The starting design is a nanobody modelled against a mostly helical face of Csm2, a type III-A CRISPR-associated protein from Campylobacter.

Target: MDKIVLDYIKEPNLFDSVAKKTAESLKMSSTQMRRFYDYLIDLLVKADEKDFSEILPFIKMLNSKAAYAYARKHATIEFKNMIETCVAQVDSKEKLMIFKLFFEAVLGFAKR

Starting nanobody: QLQLQESGPGLVKPSETLSLTCTVSGGSVKSLIYHLGWIRQPPGKGLEWIGHINFLGLTGYNPSLENRVTISVDTSKNQFSLKLSSVTAADTAVYYCARFRSGFGLLGIDSLDYRGQGTLVTVSS

Predicted structure:
């Protein structure tokens, strides 16, 4: 299984084979994935207006949202793990954008 | 209030490079949720997406143009630019700088959020 590294210079396959393998493993409803994507987009909107340090706590709330969705069987363990792995790497607006692009690639492959 | 203003020569000779600049005011060329780029409208035809550039400097171009197009950003002047090489009469059009919404499923012209007034560029000897 390819490790998710949110750095397309170090991992040129991030938006291709890594995203595809991730999407194949998630086995999660597209409706539930879209709810997380919508929250992520809202974070990006706020990050255009605020310092990154103001947004970081709410980025990290994705972890608890994923844990809650998993407990309610709306998300898979694979999705929860993907969220936690990615959020741990988001330490800048650039990483937030890369995470958003990765999430979009995963959504794209999941709809195949 | 966001404004996008095109500038550049209105006449370009065949085989030369069309070069336009867009000056952004009331907003930033650097945005996580908007892409900046260009569209054009040839005489008697609909709008055609040329390409865009995002916060990370990553570009997306119309496949029919990608071998001839370059979009770049100058953050110090809050400007972005279009270069289209090896032009022919088919490249005569009104050119608009534009802002595009970033998001899943938003591609090309369908992501258009805002555009400038446009500038006519004629390719003629």
């Amino acid at each position: 299984m390819d490790k998710i590294v949110l750095d397309y210079i170090k991992e040129p396959n991030l938006f291709d084979s890594v995203a595809k393998k991730t999407a194949e493993s998630l086995k999660m409803s597209s409706t539930q994935m879209r709810r997380f994507y919508d929250y992520l987009i809202d974070l990006l909107v706020k990050a255009d207006e605020k310092d990154f340090s103001e947004i970081l706590p709410f980025i990290k709330m994705l972890n608890s949202k994923a844990a809650y969705a998993y407990a309610r069987k709306h998300a898979t363990i694979e999705f929860k793990n993907m969220i936690e792995t990615c959020v741990a790497q988001v330490d800048s607006k650039e990483k937030l954008m890369i995470f958003k692009l990765f999430f979009e690639a995963v959504l794209g492959f999941a709809k195949r | 209030q966001l404004q996008l203003q095109e500038s550049g020569p209105g006449l370009v000779k065949p085989s030369e490079t069309l070069s336009l600049t867009c000056t952004v005011s009331g907003g930033s060329v650097k945005s996580l949720i908007y892409h900046l780029g260009w569209i054009r409208q040839p005489p008697g035809k609909g709008l055609e997406w040329i390409g865009h550039i995002n916060f990370l400097g990553l570009t997306g171009y119309n496949p029919s143009l990608e071998n001839r197009v370059t979009i770049s950003v100058d953050t110090s002047k809050n400007q972005f630019s279009l270069k289209l090489s090896s032009v022919t009469a088919a490249d005569t059009a009104v050119y608009y700088c534009a802002r595009f919404r970033s998001g899943f499923g938003l591609l090309g012209i369908d992501s258009l959020d805002y555009r400038g007034q446009g500038t006519l560029v004629t390719v003629s000897s």

Numbering is sequential along each chain. In CDR1, Ser31 and the Leu32 backbone hydrogen-bond to target Asp48, while Leu32 and Ile33 cover a hydrophobic patch around target Leu44. In CDR2, Asn54, Phe55 and Leu56 lie across target Lys93, Glu94 and Met97, and Leu58 meets target Tyr8. In CDR3, Ser102 hydrogen-bonds to target Lys100, and Phe104 rests against target Tyr37, Leu107 and Gly108.

All structures and outcomes here come from computation, not from an assay. Each candidate is compared with its parent, the best design so far.

If the parent acquires S31G and R101H, which way does binding move? Sharply downward, the prediction says. Glycine lacks the hydroxyl that bonds to target Asp48, and Arg101 has no steady contact to lose. No reliable complex emerges, so the cause stays uncertain.

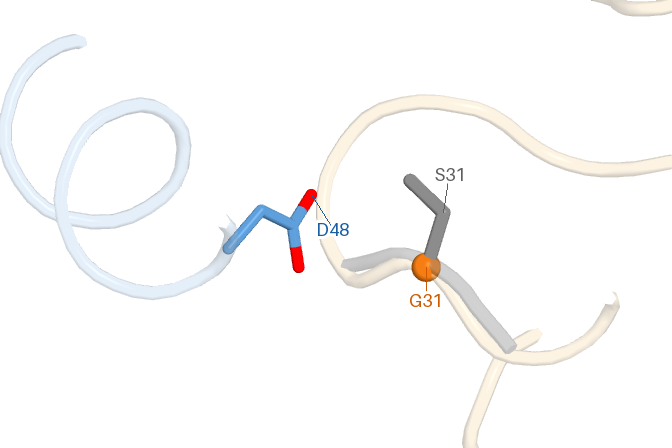
S31G beside target Asp48, with the old side chain gray, the new one orange and the target blue. In every panel, a dashed line is a polar contact in that particular model; only those that persist from model to model count as bonds in the text.

Which binds more strongly, the parent or a candidate with S31A and F55W? The parent, by a wide predicted margin. Ala31 only grazes target Asp48, and Trp55 trades target Lys93 for Met97. The lost hydrogen bond or the bulkier ring could be responsible.

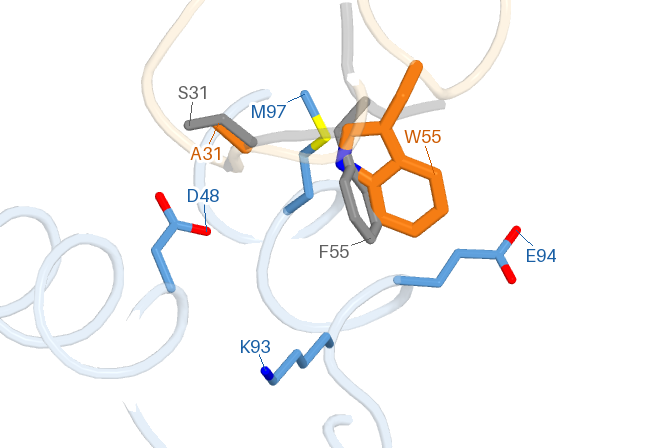
F55W and S31A with target Asp48, Lys93, Glu94 and Met97.

Do S31K and I109L make a weaker binder? No, a stronger one is predicted, and both edits carry forward. Lys31 packs against target Asp48 in place of the hydrogen bond, while binder Ile33 gains a backbone bond to that aspartate and contact with target Ile41. CDR1 may sit better, though Leu109, without a steady contact, could help indirectly.

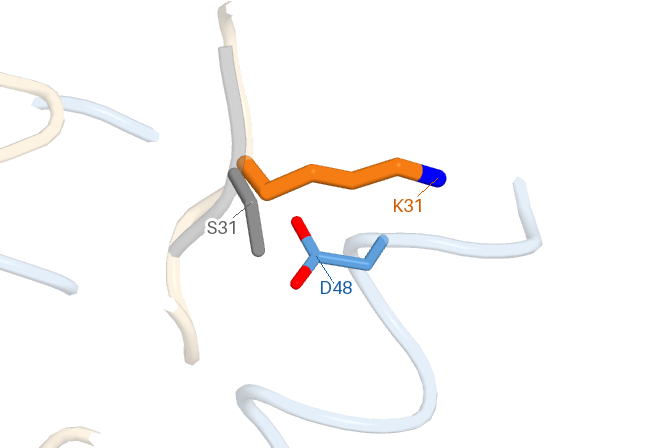
S31K beside target Asp48.

Is it true that G57R and L106P impair recognition? Yes, severely, as modelled. Neither position steadily touches the target before or after, but binder Phe104 loses contact with target Glu104. Removing a flexible glycine or adding a rigid proline may distort the loops.

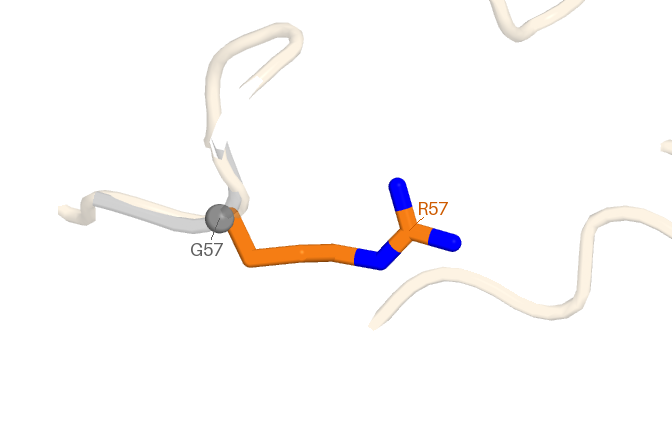
G57R, with no target residue near enough to draw.

Might K31R with L36W bind more poorly? Yes, poorer binding is expected. Arg31 keeps lysine's packing and adds a salt bridge to target Asp48, while binder Phe55 shifts from target Lys93 to Met97. Position 36 has no steady target contact, so tryptophan's bulk may act through the nanobody's fold.

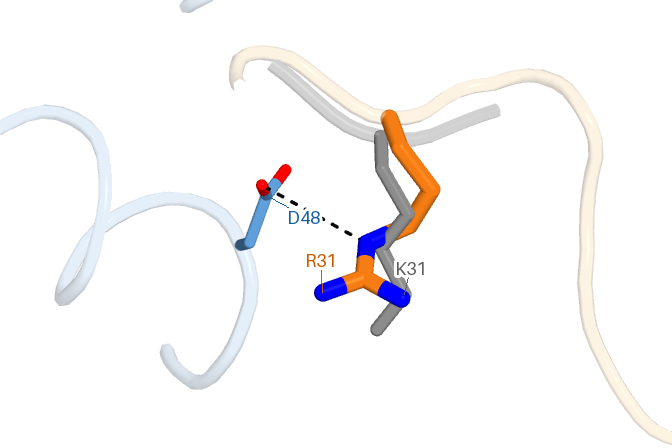
K31R beside target Asp48.

Where would I33V and L58I take binding? Downward, by prediction. Ile58 keeps the contact with target Tyr8, and Val33 still meets target Leu44, Val45 and Asp48, but the shorter side chain misses Ile41. Reduced hydrophobic cover is a plausible cost.

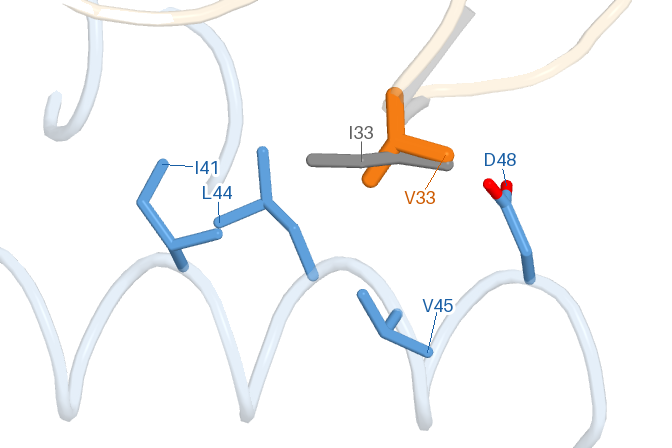
I33V with target Ile41, Leu44, Val45 and Asp48.

How does L32M with L56F rank against the parent? Far below it in predicted binding. In the parent, Leu32 nestles among target Leu44, Ala47, Lys93 and Met97, and Leu56 against target Glu94, Met97 and Ile98. Both replacements are hydrophobic, yet the candidate cannot be placed reliably, suggesting that shape matters.

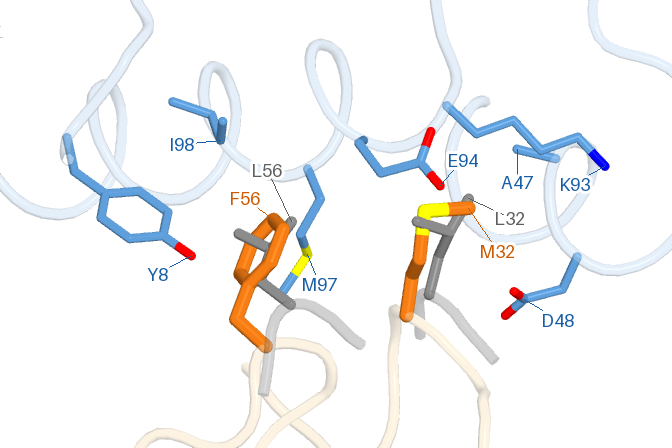
L32M and L56F with target residues including Ala47, Lys93, Met97 and Ile98.

Do N54I and S102W weaken the binder? Yes, greatly, in the computation. The edits replace Asn54, which leans on target Met97, and remove the hydroxyl bonded to target Lys100. Tryptophan may crowd the site, but its placement is too uncertain to tell.

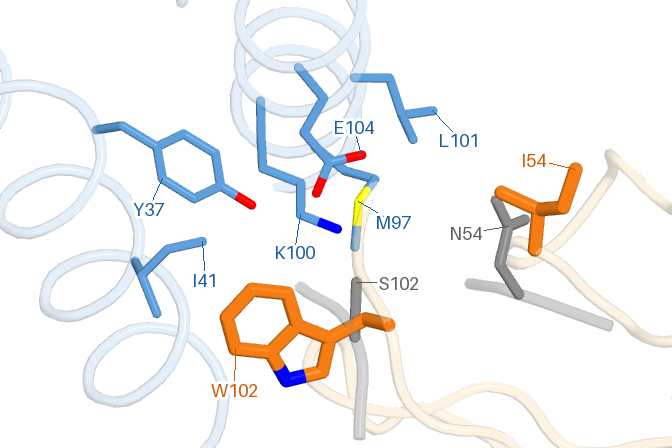
S102W and N54I with target residues including Tyr37, Met97 and Lys100.

Would recognition suffer with F55H and L58V? Yes, a large loss is predicted. His55 gives up phenylalanine's packing against target Lys93 and Glu94 and merely brushes Met97. Val58 reaches target Phe15 and Leu101 as well as Tyr8, but binder Phe104 loses target Tyr37 and Glu104. Gains at one edge apparently fail to repay losses elsewhere.

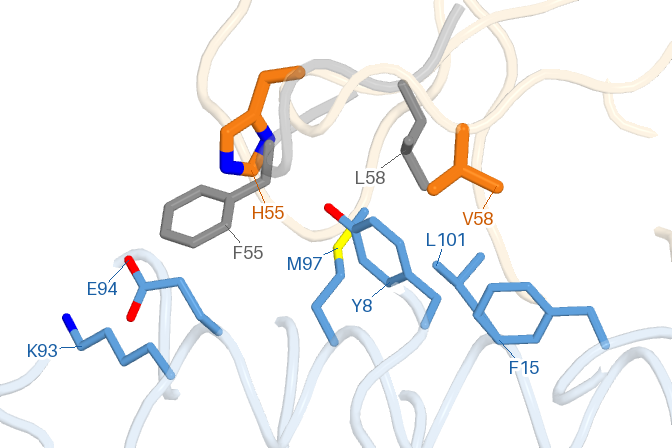
L58V and F55H with target Tyr8, Phe15, Lys93, Glu94, Met97 and Leu101.

Should S102R with F104Y be expected to bind less well? Yes, much less well. Arg102 loses serine's hydrogen bond to target Lys100 and brings like charges together. Tyr104 keeps target Tyr37 and gains Arg34, but leaves Glu104, Leu107 and Gly108. Either change could be costly.

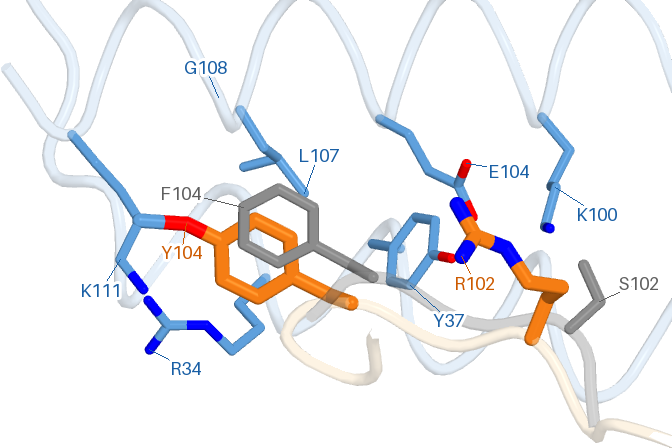
F104Y and S102R with target residues including Arg34, Tyr37, Lys100 and Leu107.

Suppose the parent takes on F55R and L58V: how does binding respond? It is predicted to fall steeply. Arginine replaces the ring lying against target Lys93 and Glu94, and valine shortens the side chain at target Tyr8. Packing may suffer, though no dependable arrangement shows how.

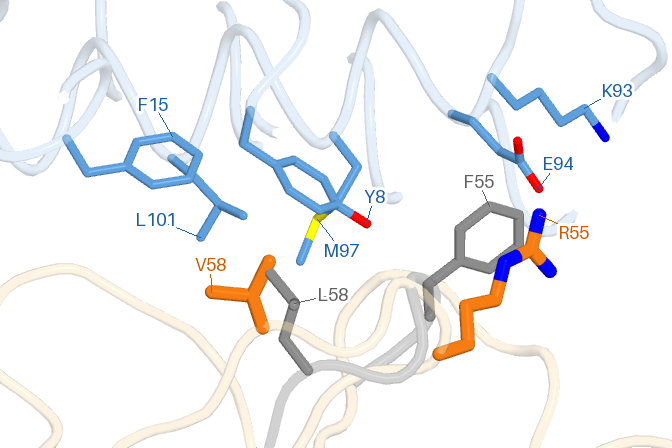
L58V and F55R with target residues including Tyr8, Lys93 and Glu94.

Which holds the target better, L32K with L56I or the parent? The parent, by far, as computed. Lysine puts a charge into the largely nonpolar site by target Leu44 and Met97, while isoleucine changes the branching beside target Ile98. Burying charge is a likely penalty, but the new contacts are unresolved.

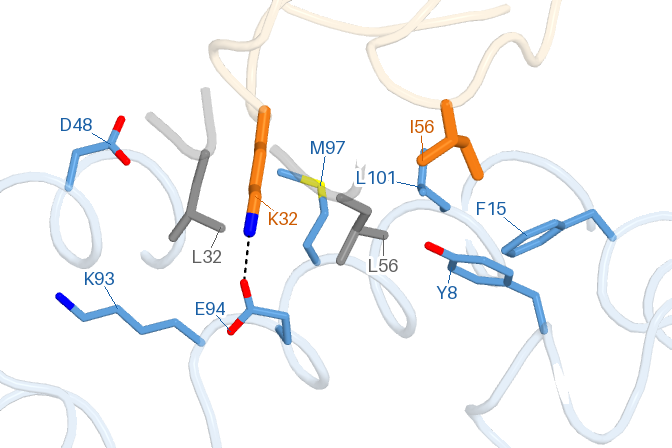
L32K and L56I with target residues including Asp48, Lys93, Glu94 and Met97.

Is the binder weaker with F55V and S102L? Yes, predicted binding is much weaker. Valine offers target Lys93 and Glu94 less surface than phenylalanine, and leucine's side chain cannot hydrogen-bond to target Lys100. These losses may explain why no convincing complex forms.

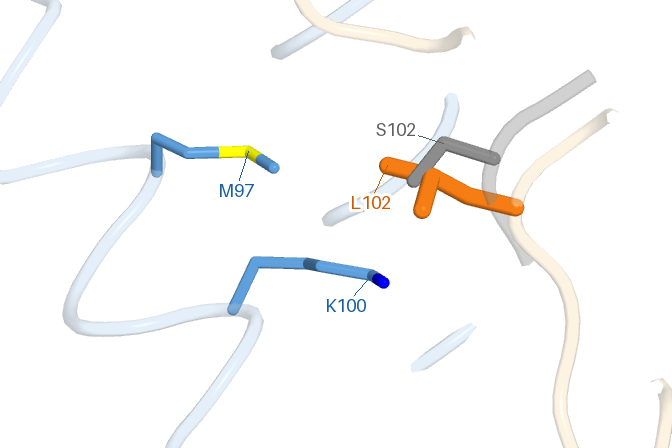
S102L with target Met97 and Lys100.

Is it fair to say that L32H and G103S harm recognition? Yes, badly, in the prediction. Histidine brings a polar ring to leucine's hydrophobic site, and serine enlarges a glycine that skims target Tyr37, Lys100 and Glu104. The candidate has no trustworthy placement, and neither edit can be singled out.

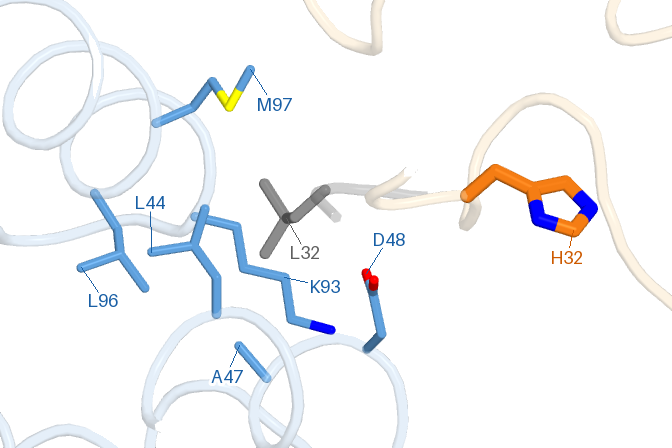
L32H overlaid on the parent's pose, with target Leu44, Ala47, Asp48, Lys93, Leu96 and Met97.

Might K31S with H35A bind worse? Yes, weaker binding is expected. Ser31 regains its hydrogen bond to target Asp48, but binder Ile33 loses its own, along with target Ile41. Ala35 drops histidine's light touch on target Met97, and binder Phe104 loses its backbone bond to target Tyr37. This supports a role for Lys31 without isolating it.

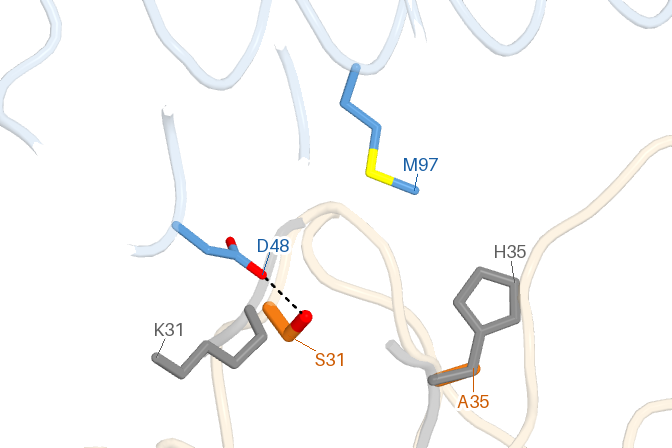
K31S and H35A with target Asp48 and Met97.

In which direction would I33P and S102N move binding? Far downward, by prediction. Proline lacks a backbone NH and may disrupt Ile33's bond to target Asp48, while asparagine lengthens the polar side chain facing target Lys100. The modelled complex is too uncertain to confirm either effect.

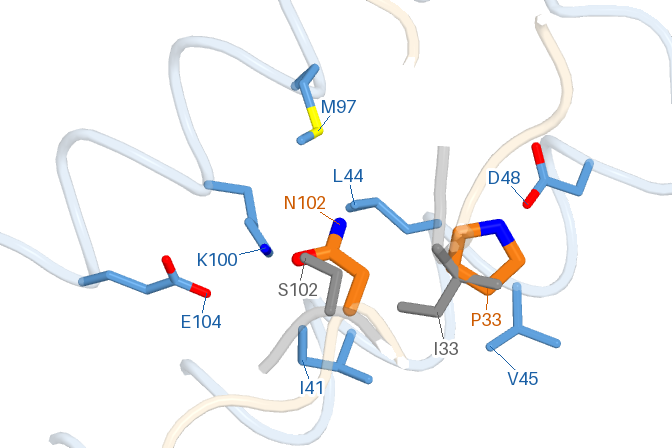
I33P and S102N overlaid on the parent's pose, with target residues including Leu44, Asp48 and Lys100.

Between the parent and G60A with G103L, which binds more strongly? The candidate is predicted to, and both edits carry forward. Where glycine only skims the surface, Leu103 packs against target Ile41, which binder Ile33 gives up. Binder Ser102 adds a backbone bond to target Lys100, and binder Phe55 gains target Met97. Leucine plausibly fills a hydrophobic gap, although Ala60, without a steady contact, may contribute.

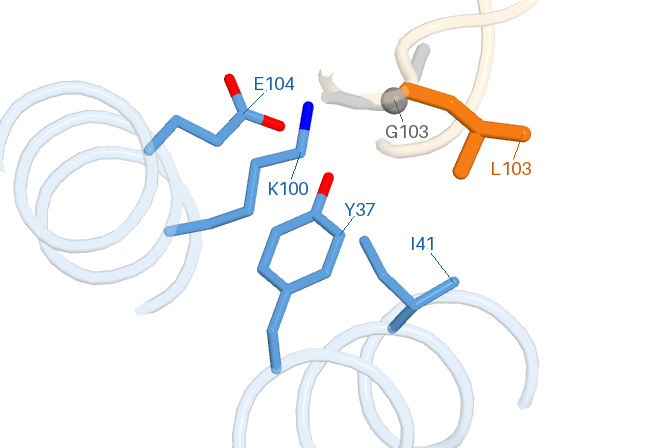
G103L with target Tyr37, Ile41, Lys100 and Glu104.

Do L56W and L58F loosen binding? Yes, a large drop is predicted. Aromatic rings replace the leucines fitted against target Glu94, Met97, Ile98 and Tyr8. They may be too bulky, though no settled complex is available to check.

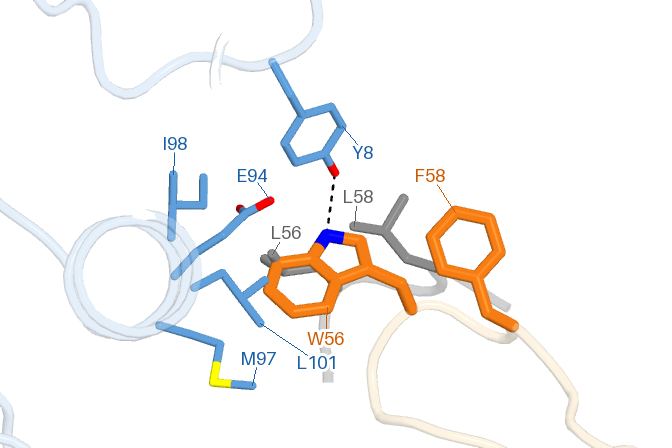
L56W and L58F with target Tyr8, Glu94, Met97, Ile98 and Leu101.

The best design overall carries S31K, G60A, G103L and I109L. It is predicted to bind better than the start, with moderate confidence in its interface.

Final nanobody: QLQLQESGPGLVKPSETLSLTCTVSGGSVKKLIYHLGWIRQPPGKGLEWIGHINFLGLTAYNPSLENRVTISVDTSKNQFSLKLSSVTAADTAVYYCARFRSLFGLLGLDSLDYRGQGTLVTVSS

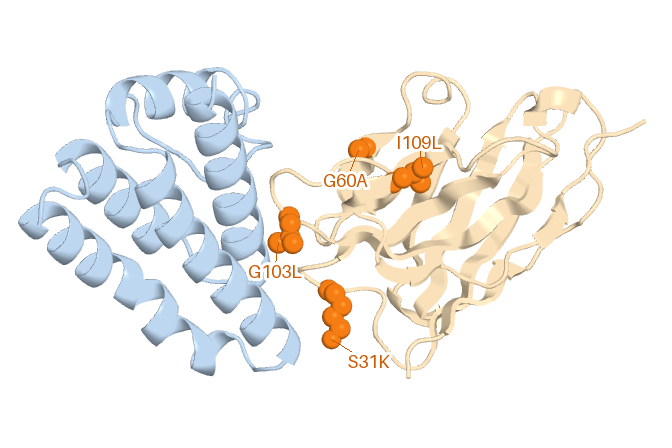
The final complex, with the target pale blue, the binder pale orange and side chains that differ from the start as orange spheres.

The predictions favor a binder that covers this target's hydrophobic surface with closely fitted side chains: Leu32 and Ile33 around target Leu44, Phe55 and Leu56 around target Met97, Leu58 at target Tyr8, Leu103 at target Ile41 and Phe104 at target Tyr37. They also favor Lys31 and CDR1 backbone bonds at target Asp48, and the small, polar Ser102 at target Lys100.

Because the edits come in pairs, these preferences are inferences. The predictions argue against charge or polar rings at binder position 32, shortening or proline at 33, replacing Phe55, aromatic bulk at 56 and anything larger than serine at 102. An added salt bridge or extra contacts need not improve predicted binding when contacts slip elsewhere.